Nanobody mutations against an acyl carrier protein, one candidate at a time

Our target is the acyl carrier protein from Eubacteriales, and the binder is a nanobody of 120 residues, with numbers that simply count along each chain as shown.

Target sequence: MTFEKVAQILADYKDMDASEIKLESTFADLGLDSLDTVEIIMNLEDEFGISIEMSEDLKTVADVVALIDEAK

Starting binder sequence: QVQLQESGGGLVQPGGSLRLSCAASGSSGILDVMGWYRQDPGKGRELVALINIRGKKLYAGSVKGRFTISRDNAKNTVYLEMSSLKPEDTAVYYCNAFRRTYYGPEEEFWGQGTQVTVSS

The predicted pose of the binder on its target:
Amino acid sequence: MTFEKVAQILADYKDMDASEIKLESTFADLGLDSLDTVEIIMNLEDEFGISIEMSEDLKTVADVVALIDEAK
Amino acid sequence: QVQLQESGGGLVQPGGSLRLSCAASGSSGILDVMGWYRQDPGKGRELVALINIRGKKLYAGSVKGRFTISRDNAKNTVYLEMSSLKPEDTAVYYCNAFRRTYYGPEEEFWGQGTQVTVSS
């Protein structure tokens, strides 16, 4: 399940509980700075074996999940 | 103070190749992420490629398959091998780097830019 995997990767990165992460959570809400965001996107590309286009339009967990599901 | 110096830009014909280099000076540590952005006059900078300290890479879709990013951690230097160049790749290419600090905010650095022109 895409959301669960994304949530777990984010939780592991920030050392937090995956249950605290929602589809509507923004990267800013999760306390992720620019370096964090780059590293997380790289990890997600590895996990799902896809390419993720970084843009200012990627603001929420849902945005990332949608991109991953489209790239499959 | 960390300074980033780009080199390798120039004029090339469509289909040609260029290799950009960016060396970081003034740092006693390794930069966590290095990479390249590019900018047309009057427009914002767009991501080209990023590479982290472990060699993980991230590319813009428009350059994937044509550009290759790499780094030499011992020299604090990042490279961009550009092939199959197109006129739309014409831009000023800026080196970019990030460093994680232990007790403070992340640090971001930019170079002064190097011109790449793809034209007959």

Everything I say about structure or binding comes from a prediction model; these are plausible guesses, and nothing here has been measured.

The first candidate carries V33Y, in the first binding loop, CDR1. Under V33Y, the interface with the target is predicted to become much weaker. In the parent, meaning the best design so far, V33 is a small greasy side chain resting against the target's L35 and V38. With tyrosine there, the model finds no placement of the binder it can trust. My inference is that the ring is too bulky for the space valine fills. The parent stays.

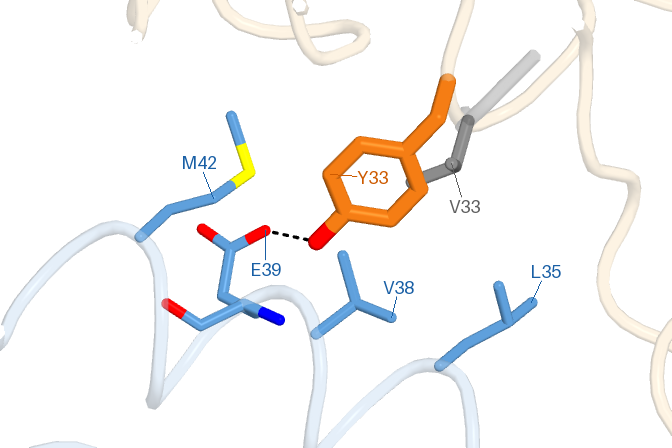
V33Y in close-up, with the old side chain in gray, the new one in orange and the target's L35, V38, E39 and M42 in blue. Each close-up shows one of several predicted models, with close polar atoms joined by dashes; the description keeps to bonds found in a majority of the models.

The second candidate returns to position 33 with V33M and adds L58Y, in the second loop, CDR2. For V33M with L58Y, binding is predicted to improve plainly over the parent. M33 keeps L35 and V38 and extends to the target's E39 and M42. L58 already touches I41, M42 and M54; Y58 keeps all three, adds E45, and its side chain hydrogen-bonds to the backbone of I52 and M54. A ring with a hydroxyl can plausibly serve both greasy and polar neighbors. D32 loses its contact with L35, and we can't divide the credit between the two mutations. This pair becomes the new parent.

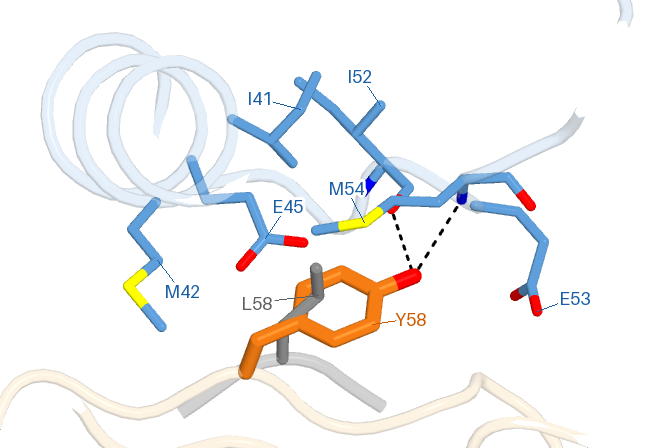
L58Y in close-up, with the target's I41, M42, E45, I52, E53 and M54.

Next comes R100S, in the long third loop, CDR3. The sequence containing R100S is predicted to bind the target far more loosely. In the parent, R100 forms salt bridges with the target's D33 and D36, hydrogen-bonds to Y13 and lies along L35. Serine is short and uncharged, so it presumably can't replace those salt bridges, and the modelled complex loses its confident arrangement. R100 stays in the parent.

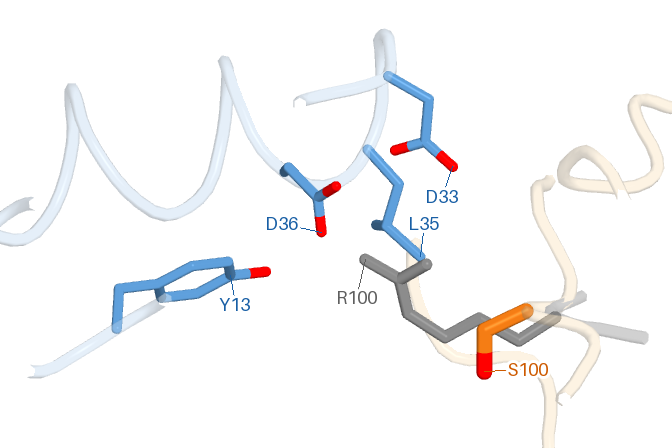
R100S in close-up, with the target's Y13, D33, L35 and D36.

The fourth candidate combines K56M in CDR2 with R100Y in CDR3. Entry four, K56M plus R100Y, is modelled as a large regression from the parent. K56 lies against M42, hydrogen-bonds to N43 and makes a salt bridge with D46, while R100 has the contacts we just saw. Both mutations remove a positive charge facing acidic target residues, which likely hurts, though the pair can't tell us which hurts more. The model again has no dependable pose, and the parent is unchanged.

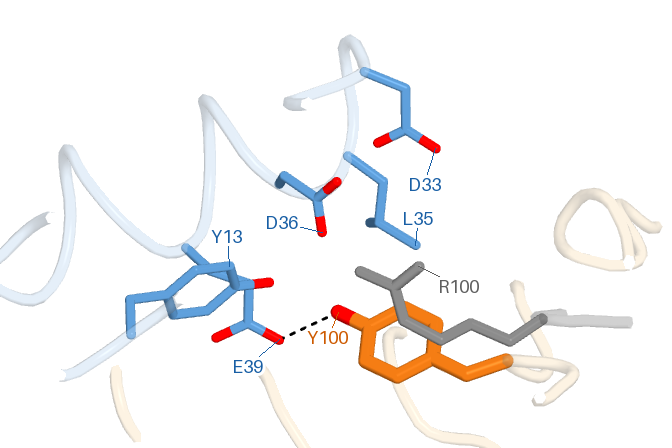
R100Y in close-up, with the target's Y13, D33, L35, D36 and E39.

The fifth candidate has two mutations in CDR2, L50Y and N52S. The effect of L50Y and N52S on predicted binding, judged against the parent, is a large reduction. L50 is a greasy contact for the target's V38; N52 hydrogen-bonds to E39 and also touches M42. Tyrosine is much larger than leucine, and serine is shorter than asparagine, so either change could upset the fit. No trusted pose remains to separate them, and neither is carried forward.

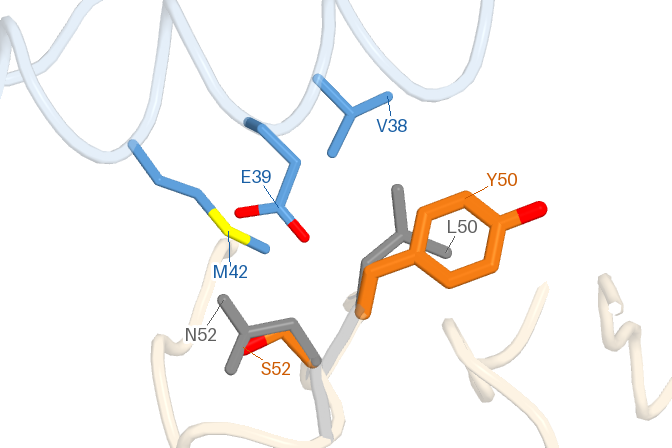
L50Y and N52S laid onto the earlier design's pose, with the target's V38, E39 and M42.

Now N52K in CDR2 comes together with E106L in CDR3. The outcome of N52K and E106L for engagement of the target is a large predicted loss. N52 gives up its hydrogen bond to E39. E106 is a curious residue: it sits near the target's D33, a like charge, yet it also hydrogen-bonds to S34. Leucine can't make that bond, which may matter more than relieving the repulsion. A lysine near E39 might sound attractive on charge alone, but this pairing offers no support for it. The parent holds its place.

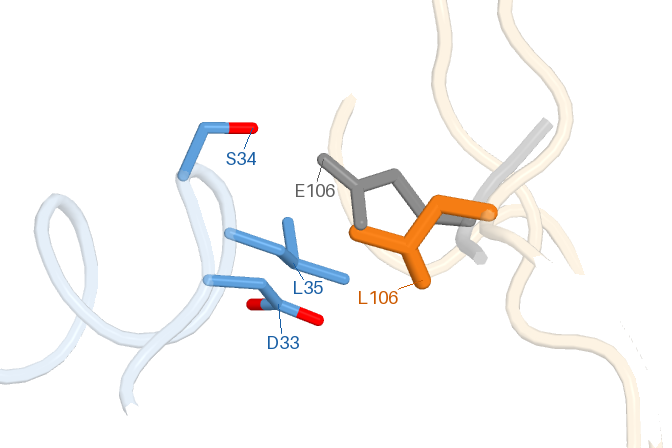
E106L laid onto the earlier design's pose, with the target's D33, S34 and L35.

The seventh candidate is a single mutation, Y58D. Under Y58D, the interface with the target is expected to become far weaker. Y58 is the residue that touches I41, M42, E45 and M54 and bonds to the backbone of I52 and M54. Aspartate brings a negative charge into a largely greasy patch with E45 close by, a poor match by simple chemistry. The model loses its grip on the complex, and Y58 remains.

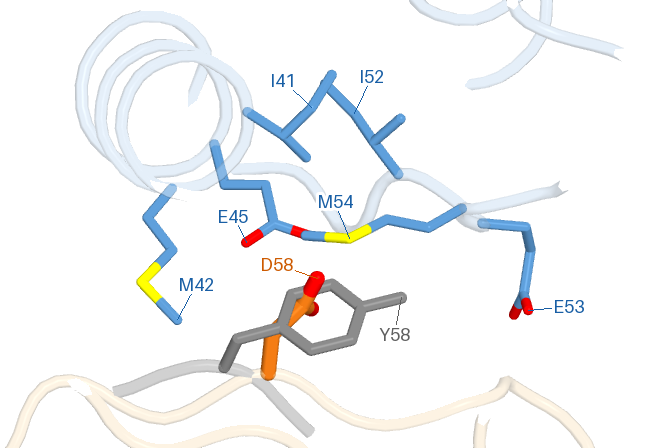
Y58D in close-up, with the target's I41, M42, E45, I52, E53 and M54.

Back to CDR3 for F98M. With F98M alone, binding is predicted to improve plainly over the parent. The contact itself looks much the same: F98 rests on the target's L35, and so does M98. Elsewhere, E106 gains a contact with S34. Perhaps the slimmer, flexible methionine lets the loop settle more easily, but the contacts only hint at that. M98 goes into the new parent.

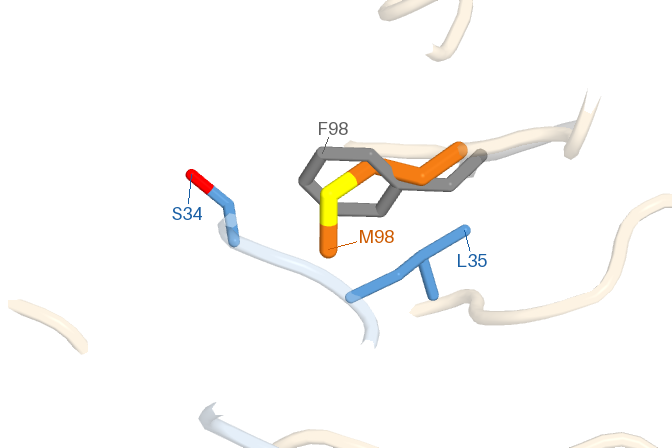
F98M in close-up, with the target's S34 and L35.

Position 58 returns with Y58G. The sequence containing Y58G is predicted to bind the target much more loosely. Glycine has no side chain, so the contacts with I41, M42, E45 and M54, and the side chain's hydrogen bonds to the backbone of I52 and M54, have nothing to make them. That absence is the likely reason the confident pose disappears. We keep tyrosine.

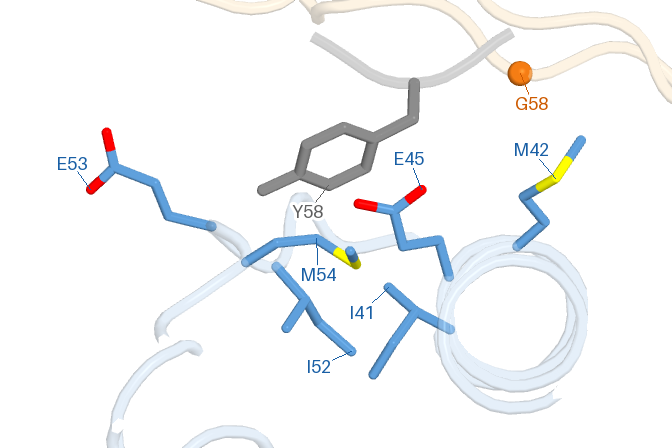
Y58G in close-up, with the target's I41, M42, E45, I52, E53 and M54.

The tenth candidate is L50P, and this time position 50 changes alone. Entry ten, L50P, is computed to be a large regression from the parent. L50 meets the target through V38. Proline is still nonpolar, but it is smaller and stiffens the backbone, so it may both lose reach and disturb CDR2. No reliable pose comes back, and L50 stays.

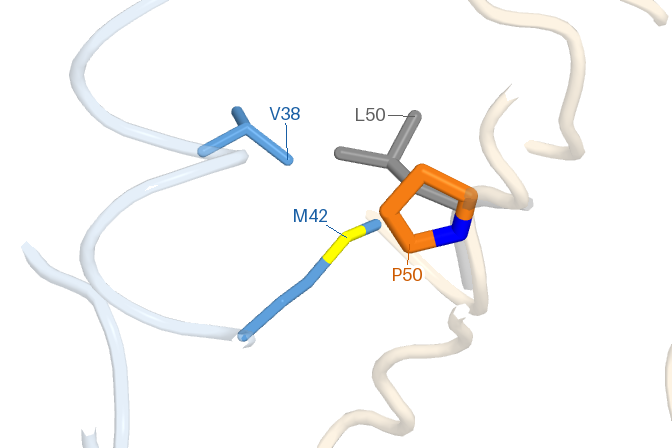
L50P in close-up, with the target's V38 and M42.

Next, D32M in CDR1 joins N52F in CDR2. The effect of D32M and N52F on predicted binding, judged against the parent, is a large reduction. D32 only grazes the target's L35, while N52 hydrogen-bonds to E39 and rests on M42. Phenylalanine can cover a methionine but can't supply that hydrogen bond, so N52F is the easier suspect. It remains only a suspect, because the two arrive together. Both are left behind.

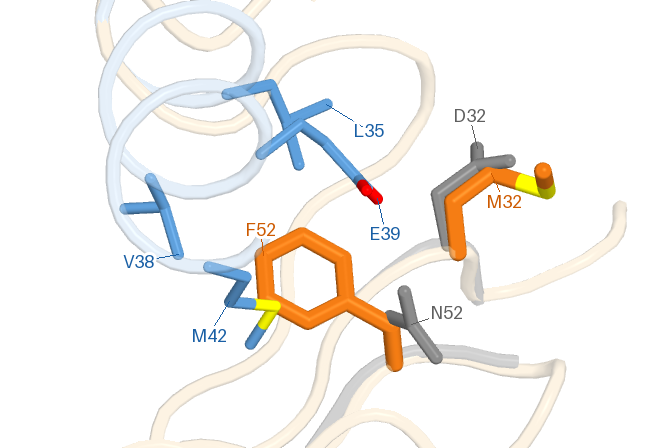
N52F and D32M laid onto the earlier design's pose, with the target's L35, V38, E39 and M42.

Here two familiar positions change at once, M33Y and R100Y. The outcome of M33Y with R100Y for engagement of the target is a large predicted loss. M33 covers L35, V38, E39 and M42; R100 reaches Y13 and L35 and holds a salt bridge with D36. Tyrosine brings bulk at the first position and gives up the charge at the second, and either could be enough. The modelled complex has no confident form, and the parent survives.

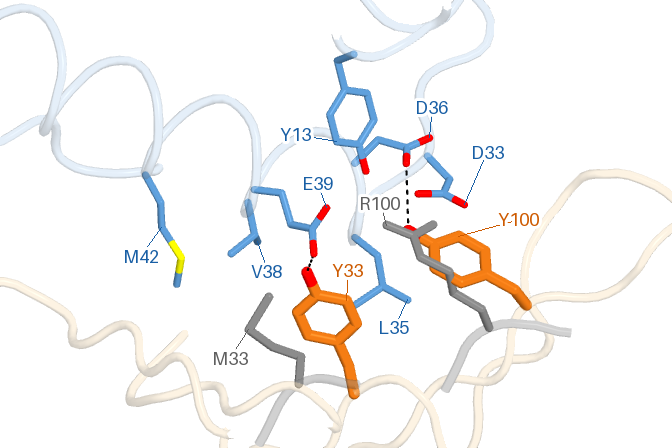
R100Y and M33Y in close-up, with the target's Y13, D33, L35, D36, V38, E39 and M42.

The next candidate pairs D32G in CDR1 with E106T in CDR3. Under D32G and E106T, the interface with the target is predicted to become much weaker. D32 has only a slight contact with L35. E106 touches D33, S34 and L35 and hydrogen-bonds to the backbone of L35. Threonine is polar too, but shorter, so it may not reach. The pairing leaves that unproven, and the parent keeps both original residues.

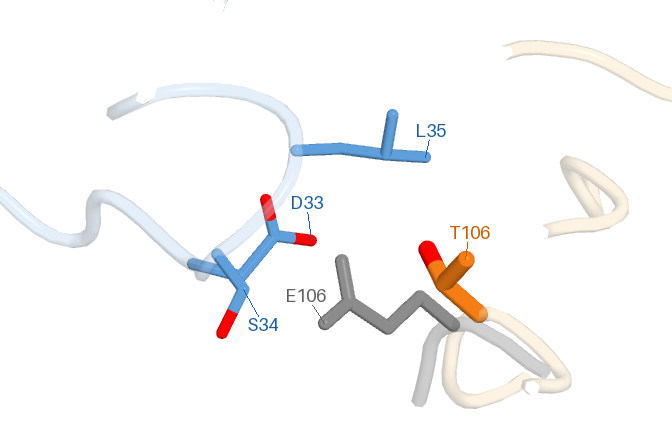
E106T laid onto the earlier design's pose, with the target's D33, S34 and L35.

D32 changes again, now as D32T, together with R99V in CDR3. For D32T with R99V, binding is predicted to deteriorate greatly versus the parent. That is a surprise from the contacts, since both residues merely brush the target's L35. Those contacts don't explain so large a drop, and I'd rather leave it open than invent a cause. Neither mutation is kept.

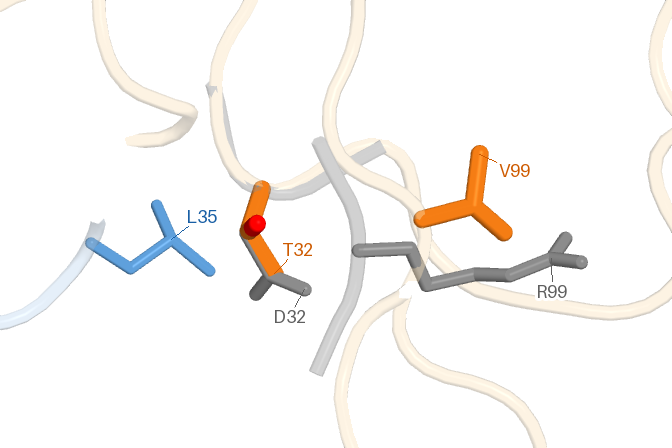
D32T and R99V laid onto the earlier design's pose, with the target's L35.

Now Y58S and M98Y appear together. The sequence containing Y58S and M98Y is modelled as binding the target far more loosely. Serine keeps a hydroxyl but loses the ring that covers I41, M42 and M54, which is probably costly. At 98, tyrosine replaces a methionine that lies on L35, and its own share of the loss can't be read here. The parent stands.

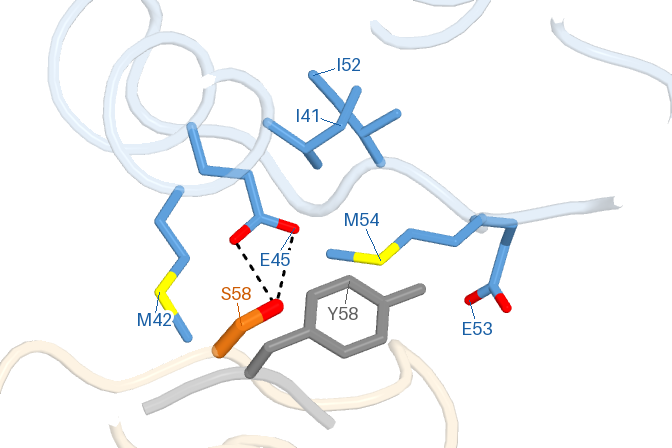
Y58S in close-up, with the target's I41, M42, E45, I52, E53 and M54.

Two CDR3 mutations follow, M98L and R100G. Entry sixteen, M98L plus R100G, is predicted to be a large regression from the parent. Glycine removes the whole R100 side chain, with its salt bridge to D36 and its contacts to Y13 and L35, and that is the likelier source of trouble. Leucine at 98 is a mild change of shape, but it isn't tested alone. Both are set aside.

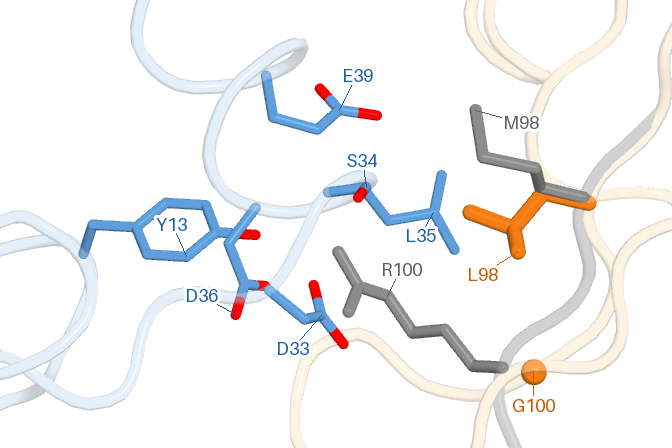
R100G and M98L laid onto the earlier design's pose, with the target's Y13, D33, S34, L35, D36 and E39.

L50I is the gentlest change yet at position 50. The effect of L50I on predicted binding, judged against the parent, is a reduction, plain but not drastic. I50 still touches V38, so the direct contact survives. The differences lie nearby: M33 loses M42, and E106 loses its hydrogen bond to the backbone of L35. Isoleucine is as greasy as leucine but branched differently, and that shape may shift the neighbors. Leucine stays.

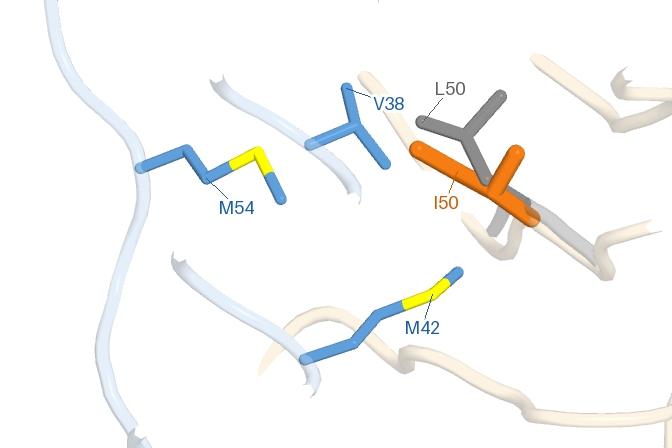
L50I in close-up, with the target's V38, M42 and M54.

The last candidate carries K57R in CDR2 and P105D in CDR3. The outcome of K57R and P105D for engagement of the target is a plain predicted improvement. The contacts don't show why. R57 skims M42 and E45 just as K57 does, position 105 has no steady target contact before or after, and R100 even loses its hydrogen bond to Y13. We can't say which mutation helps. Both are carried forward.

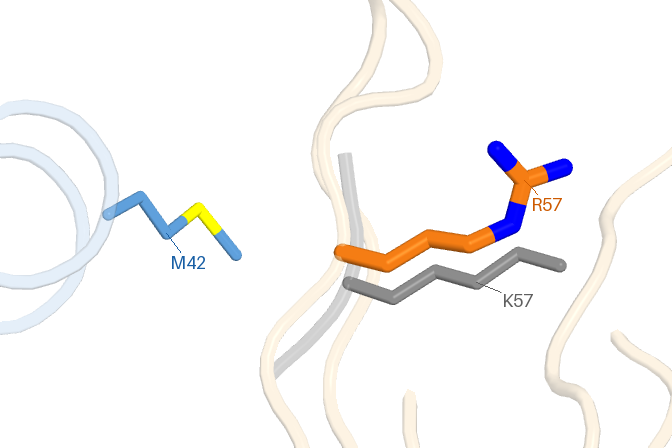
K57R in close-up, with the target's M42.

That makes this last candidate the overall best, with V33M, L58Y, F98M, K57R and P105D together. It is predicted to bind far better than the starting design, though the model is only moderately confident in its interface.

Final binder sequence: QVQLQESGGGLVQPGGSLRLSCAASGSSGILDMMGWYRQDPGKGRELVALINIRGKRYYAGSVKGRFTISRDNAKNTVYLEMSSLKPEDTAVYYCNAMRRTYYGDEEEFWGQGTQVTVSS

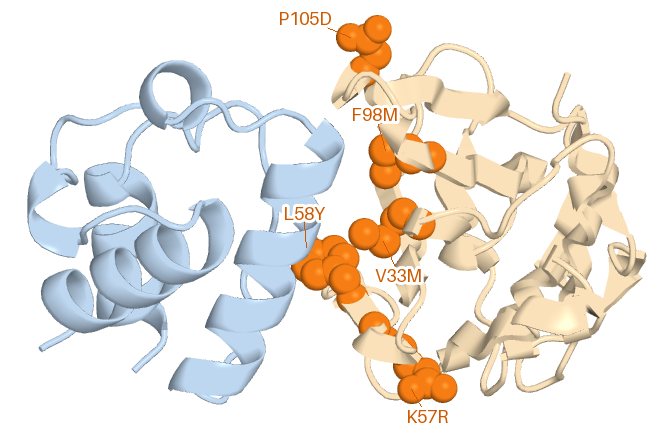
The whole final complex, with the target in pale blue, the binder in pale orange and the side chains that differ from the start as orange spheres.

So what does this target want from a binder? It offers a greasy strip, L35, V38, I41, M42 and M54, edged with acids. For the strip, the predictions favor a slim, greasy side chain at 33, where methionine serves and tyrosine fails even alone. They favor leucine at 50, with isoleucine weaker and proline much worse. At 58 they favor tyrosine: aspartate and glycine each fail alone, and serine fails in company. At 98, methionine is preferred to phenylalanine, while leucine and tyrosine remain untested on their own.

For the acids, keep arginine at 100, facing D33 and D36; serine alone is enough to lose the pose. Lysine at 56, near D46, looks worth keeping by its contacts, but its only replacement came with a change at R100. N52 and E106 also look valuable for their hydrogen bonds, and every replacement seen there fails, though always beside a second mutation. The same doubt covers D32. R54, which forms a salt bridge with E39, is never varied, so its value rests on contacts alone.

What to avoid, then, is bulk at 33, a lost ring at 58, and a lost positive charge at 100. And keep some humility about 57 and 105, where the prediction improves and the contacts don't tell us why.